Engineer: The target is a bacterial RNA-binding S4 domain-containing protein.

Target sequence: MDEFTITGDYIELDKLLKAARLCGTGGEARIVISEGLVTVNGETELRLRRKVLPGMAVCYDGQTLTVR

Starting minibinder: VEEVYRRIEELMREVVRSRPRSYREMYHAVLRLAEGLVEELARSESPEEREILRRYIHAALRYLRVLGPLEALEEARAAQ

Predicted complex (target, then binder):
Amino acid sequence: MDEFTITGDYIELDKLLKAARLCGTGGEARIVISEGLVTVNGETELRLRRKVLPGMAVCYDGQTLTVR
Amino acid sequence: VEEVYRRIEELMREVVRSRPRSYREMYHAVLRLAEGLVEELARSESPEEREILRRYIHAALRYLRVLGPLEALEEARAAQ
């Protein structure tokens, strides 16, 4: 189970995808999110700036990332 | 429908014309292709054209997922 640790109160979804290396750039992250390919806690998320809090799970391309 | 394929072909030709010589250059060329396809999708009102464009967008995204790790490996080797 993959975990991603943040130092602040949250991380924005597009930045999370890039920081966790699920996307190579912010541009890639923008496209995958807008295309409905990413879920947050099992629900499709279309907002780039979605605040992802500790305890939430982000899924993309068969990979699940739990934020801590 | 014929027109959307023509526009897709033009975008693909831009990748070839850029003559990428590294995984980093190829990644960014394919990303530009994906961005161009997204722009075409935003202008399209035809459900059929939109589906065609989305299939190409998703294919480009799959290619980026392959190119990203290859770029990272390429850079790691150069740093040694």

Analyst: All the structures and binding outcomes here are computed predictions, and none is a measurement.

Engineer: What does E35Q/V38S/L41K, in the binder's second helix, do to the starting design?

Analyst: Predicted binding is stronger, and this variant becomes the template. The binder's Leu41 only grazes the target's Glu35, whereas Lys41 forms a salt bridge with it, and the binder's Arg54 gives up its own bridge to that glutamate. The binder's Glu35 lightly brushes the target's Gly27, Arg30 and Ile31, while Gln35 settles against Ile31. Ser38 loses the contact that Val38 has with the same isoleucine. The new charge pair is a plausible source of the gain, but the three mutations come together, so none can take sole credit.

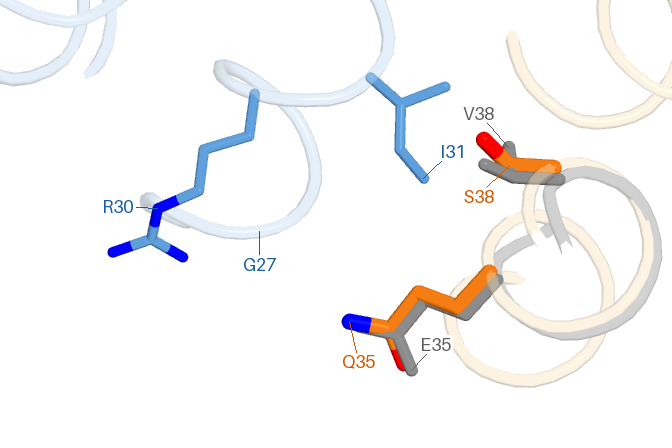
E35Q and V38S are shown near the target's Gly27, Arg30 and Ile31, with old side chains gray, new ones orange and target residues blue. Here and below, any dashes link polar atoms that lie close in one sampled model; a bond that most other predictions lack is treated as absent in the text.

Engineer: How does E75Q, in the third helix, compare with that template?

Analyst: Predicted binding is essentially unchanged, so the template keeps Glu75. Neither glutamate nor glutamine makes lasting contact with the target here, which probably explains why removing the charge matters so little.

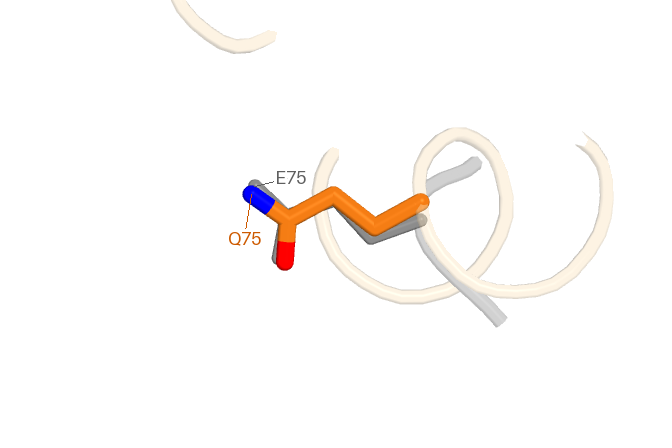
E75Q is shown with no target residue close enough to draw.

Engineer: What about A34V/K41R/L61M, across the second and third helices?

Analyst: This variant is far less likely to bind, by the model, and is dropped. In the template, Ala34 skims the target's Ile31, Lys41 pairs with the target's Glu35, and Leu61 rests on the target's Ile31 and Val32. The variant has no reliable predicted placement on the target, so there are no new contacts to compare, and this result alone cannot apportion the blame.

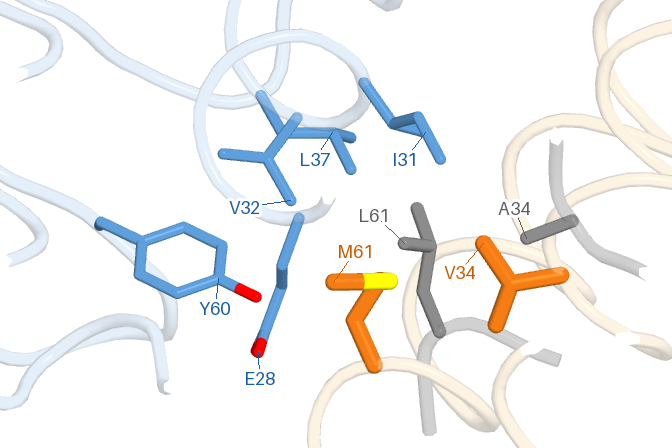
L61M and A34V appear with the target's Glu28, Ile31, Val32, Leu37 and Tyr60.

Engineer: And L31I/I57V/R65I, on the same two helices?

Analyst: Predicted binding is much weaker, and the template stays. Its Leu31 lies against the target's Thr25 and Glu28, and its Ile57 against the target's Glu35. Its Arg65 reaches the target through a hydrogen bond to the Leu22 backbone, packing against Tyr60 and a salt bridge with Asp61. An isoleucine side chain cannot supply those polar bonds, but the variant's position is too uncertain to show which mutation does the damage.

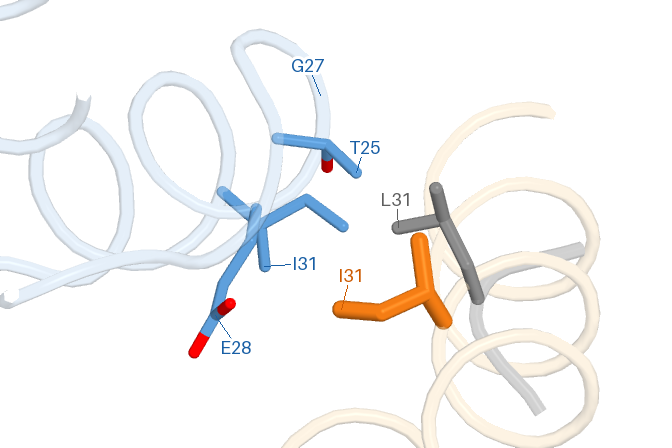
L31I is shown beside the target's Thr25, Gly27, Glu28 and Ile31.

Engineer: What happens with E2A, in the first helix?

Analyst: Predicted binding stays about the same, and the mutation is not kept. Binder position 2 has no steady partner on the target as either glutamate or alanine.

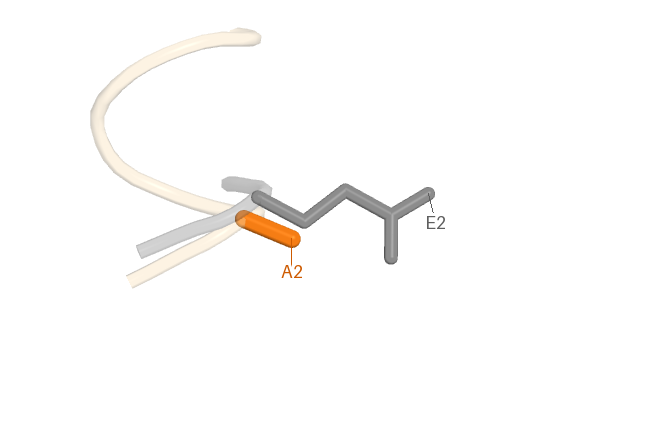
E2A is shown without target residues, none being near enough.

Engineer: How does A34W fare in the second helix?

Analyst: It is predicted to impair binding severely. The binder's small Ala34 only just reaches the target's Ile31, and with tryptophan there the model finds no dependable arrangement of the complex. The likely reason is that the bulky ring has no room between the two helices, binder's and target's. Alanine stays.

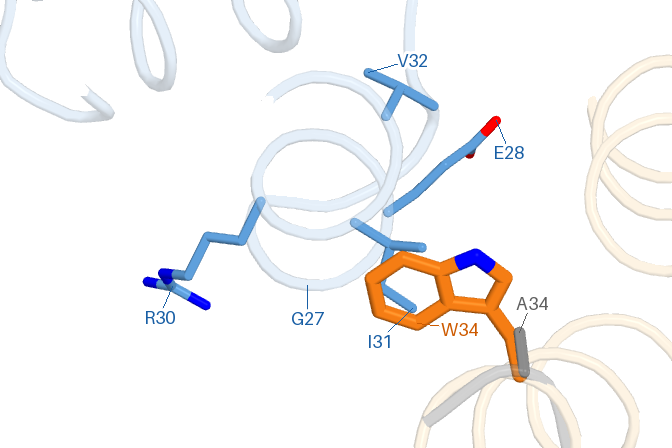
A34W is laid onto the template's pose, with the target's Gly27, Glu28, Arg30, Ile31 and Val32.

Engineer: What does R65N do in the third helix?

Analyst: Predicted binding is reduced, so Arg65 remains. The arginine bonds to the target's Leu22 backbone, leans on its Tyr60 and pairs with its Asp61. Asparagine makes only glancing contact with those residues and the target's Glu28. Being shorter and neutral, it seems to lack both the reach and the charge that suit this acidic loop residue.

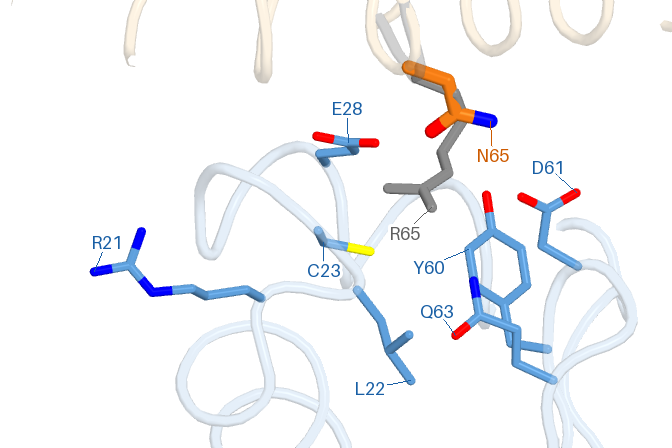
R65N is shown among the target's Arg21, Leu22, Cys23, Glu28, Tyr60, Asp61 and Gln63.

Engineer: And L61V, one turn earlier on that helix?

Analyst: There is little change in predicted binding, and the template keeps leucine. Leu61 covers the target's Ile31 and Val32, while the shorter valine retains only Val32. The binder's Leu31 also loses its packing against the target's Thr25. This hydrophobic patch apparently tolerates a smaller branched side chain.

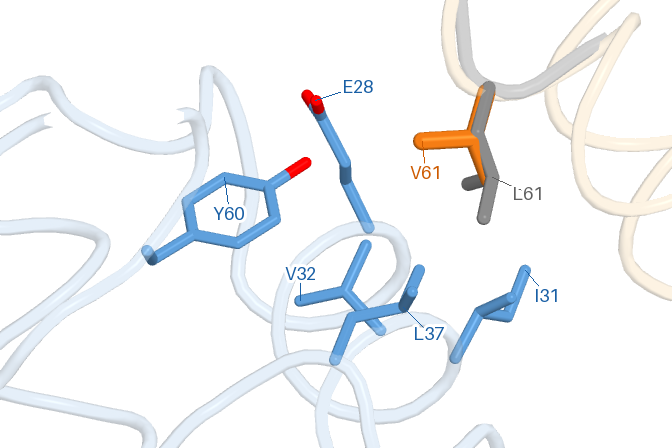
L61V appears with the target's Glu28, Ile31, Val32, Leu37 and Tyr60.

Engineer: What about L61M by itself?

Analyst: It is predicted to weaken binding greatly and is discarded. Methionine meets the target's Ile31 and Val32 just as leucine does, so the contacts do not explain the loss. Since valine is tolerated, the site may prefer a compact, branched shape to a long, flexible one. This mutation could also be enough to account for the result of A34V/K41R/L61M, though that does not clear the other two.

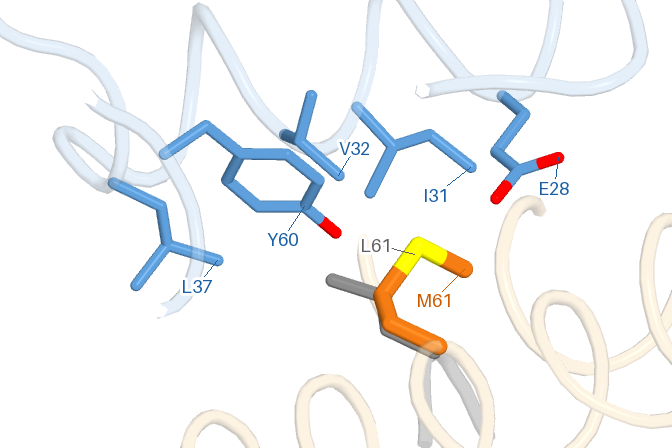
L61M appears with the target's Glu28, Ile31, Val32, Leu37 and Tyr60.

Engineer: How does Y27Q, in the second helix, turn out?

Analyst: Predicted binding is sharply reduced, so tyrosine stays. The binder's Tyr27 lies across the target's Gly24, Thr25 and Glu28, and hydrogen bonds to Thr25, including its backbone, and to Glu28. Glutamine holds none of these contacts. Although it can form hydrogen bonds in principle, it probably cannot replace a rigid ring that both covers the loop and holds a hydroxyl in position.

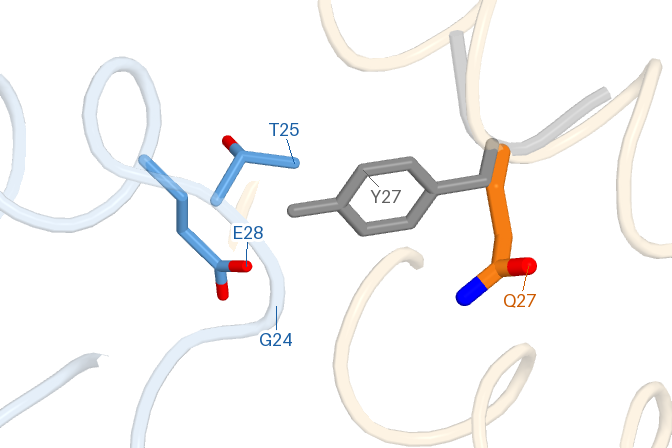
Y27Q is shown beside the target's Gly24, Thr25 and Glu28.

Engineer: What is the effect of I57E, in the third helix?

Analyst: By the model, this variant is less likely to bind, and it is set aside. The binder's Ile57 sits against the target's Glu35. Glu57 still does, but it brings a negative charge close to another, and the binder's His58 stops packing against that target glutamate. Repulsion is a reasonable explanation.

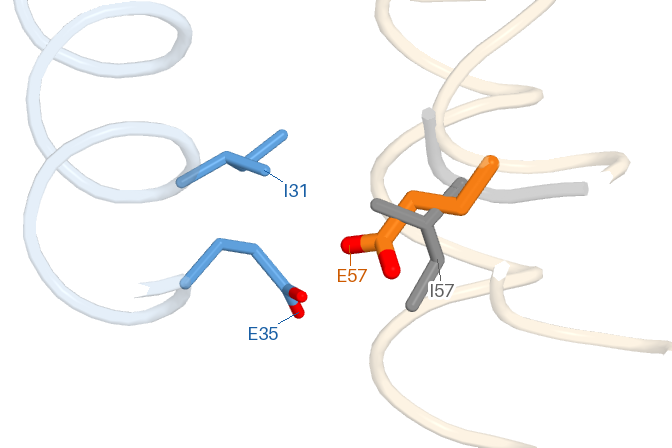
I57E is shown with the target's Ile31 and Glu35.

Engineer: And Y27L/L31E/R54M, spanning the second and third helices?

Analyst: Predicted binding is far weaker, leaving the template as it is. No trustworthy complex emerges, so only the old contacts offer clues. Leucine cannot make Tyr27's hydrogen bonds to the target's Thr25 and Glu28. Replacing Leu31, which rests on those same residues, could put a negative charge next to Glu28. Arg54 has only a faint contact with the target's Glu35 to lose. The first two mutations look more suspect, but neither is isolated.

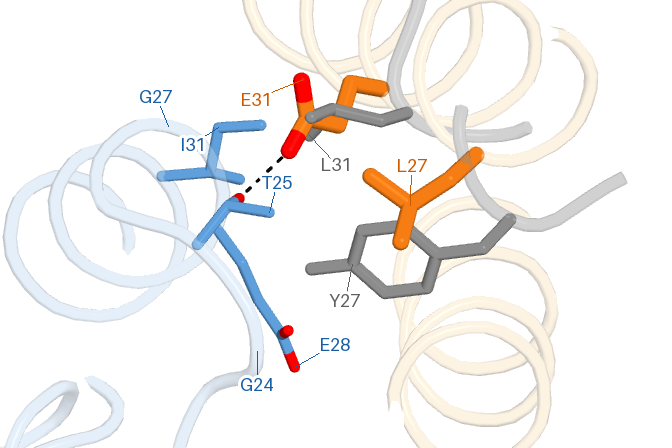
L31E and Y27L appear with the target's Gly24, Thr25, Gly27, Glu28 and Ile31.

Engineer: What comes of K41Y, in the second helix?

Analyst: The variant is much less likely to bind, according to the model, and Lys41 is retained. The lysine's salt bridge with the target's Glu35 disappears, and tyrosine finds no stable contact in its place. The binder's Arg54 regains its bridge to that glutamate, evidently without making up the loss. This supports the idea that Lys41 contributes to the earlier gain, although tyrosine may carry a cost of its own.

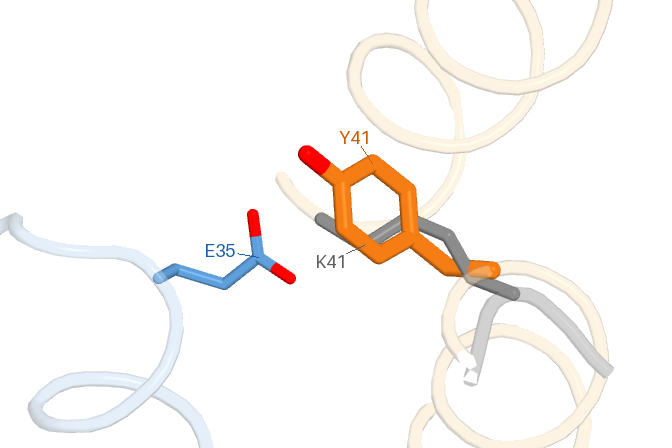
K41Y is shown with the target's Glu35.

Engineer: Back on the third helix, what does I57M do?

Analyst: It is predicted to weaken binding, so Ile57 stays. Methionine keeps the contact with the target's Glu35 and adds one with its Ile31. Elsewhere, the binder's His58 loses its packing against that glutamate, and the binder's Arg65 switches its salt bridge from the target's Asp61 to Glu28. Both replacements tried alone at position 57 disturb His58, which suggests that isoleucine helps keep its neighbor seated. An added contact need not be a net gain.

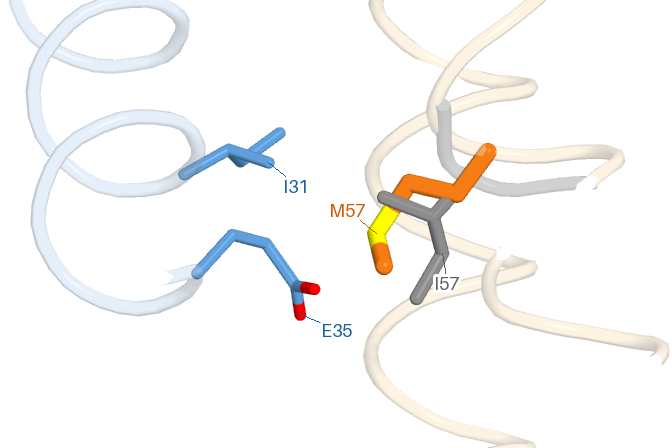
I57M is shown with the target's Ile31 and Glu35.

Engineer: What about V1S, at the binder's amino terminus?

Analyst: Predicted binding is improved, and this variant becomes the template, with Ser1 joining E35Q/V38S/L41K. Neither valine nor serine has any persistent contact with the target from this loop position, so the contacts leave the gain unexplained.

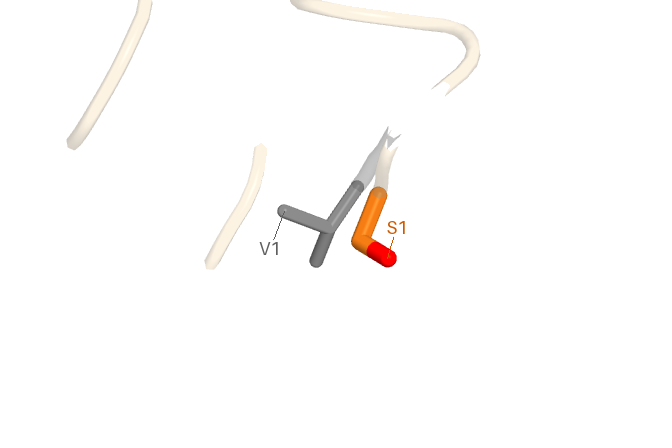
V1S is shown with no target residue within drawing distance.

Engineer: How does Y56F/R65K/G68R, all in the third helix, compare with this template?

Analyst: Predicted binding is about the same, and the mutations are not carried forward. Binder position 56 makes no steady target contact with either ring. Lys65 preserves Arg65's packing and salt bridge with the target's Asp61. Arg68 reaches the target's Cys23 and Gly24, where glycine has no lasting contact, while the binder's Gln35 loses its packing against the target's Ile31. Lysine appears able to stand in for arginine here, though gains and losses could be cancelling.

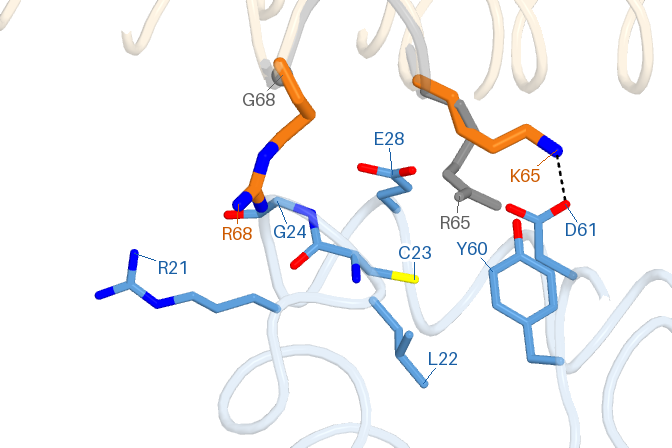
R65K and G68R appear with the target's Arg21, Leu22, Cys23, Gly24, Glu28, Tyr60 and Asp61.

Engineer: Which design is best overall?

Analyst: It is the template carrying V1S/E35Q/V38S/L41K. Its predicted binding is stronger than the starting design's, and its interface is modelled with confidence.

Final sequence: SEEVYRRIEELMREVVRSRPRSYREMYHAVLRLAQGLSEEKARSESPEEREILRRYIHAALRYLRVLGPLEALEEARAAQ

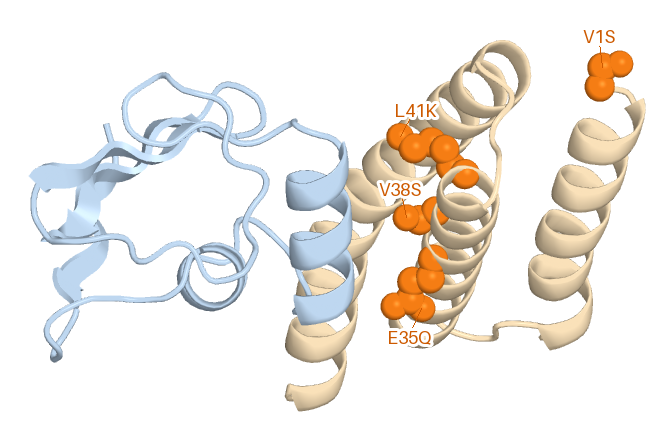
The whole final complex is shown with the target pale blue, the binder pale orange and the side chains that differ from the start as orange spheres.

Engineer: What does this target want from a binder?

Analyst: The predictions favor hydrophobic packing along the target helix that carries Glu28, Ile31, Val32 and Glu35, flanked by polar anchors. One anchor is the binder's Tyr27, whose ring covers the target's Gly24 and Thr25 and whose hydroxyl offers hydrogen bonds to Thr25 and Glu28. The others are positive charges: lysine at binder position 41 for the target's Glu35, and arginine, or possibly lysine, at 65 for the target's Asp61.

Between them, the model favors branched hydrophobic side chains on the binder: isoleucine at 57 against the target's Glu35, and leucine at 61 against its Ile31 and Val32, with valine tolerated at 61. The binder's Leu31 and Leu64 lie on the target's Glu28, its Gln35 on the target's Ile31, and its His58 on the target's Glu35 and Leu37, though no single mutation tests these four.

The predictions argue against a bulky ring at binder position 34, methionine at 57 or 61, and a negative charge at 57. They also disfavor giving up Tyr27 or the positive charges at 41 and 65.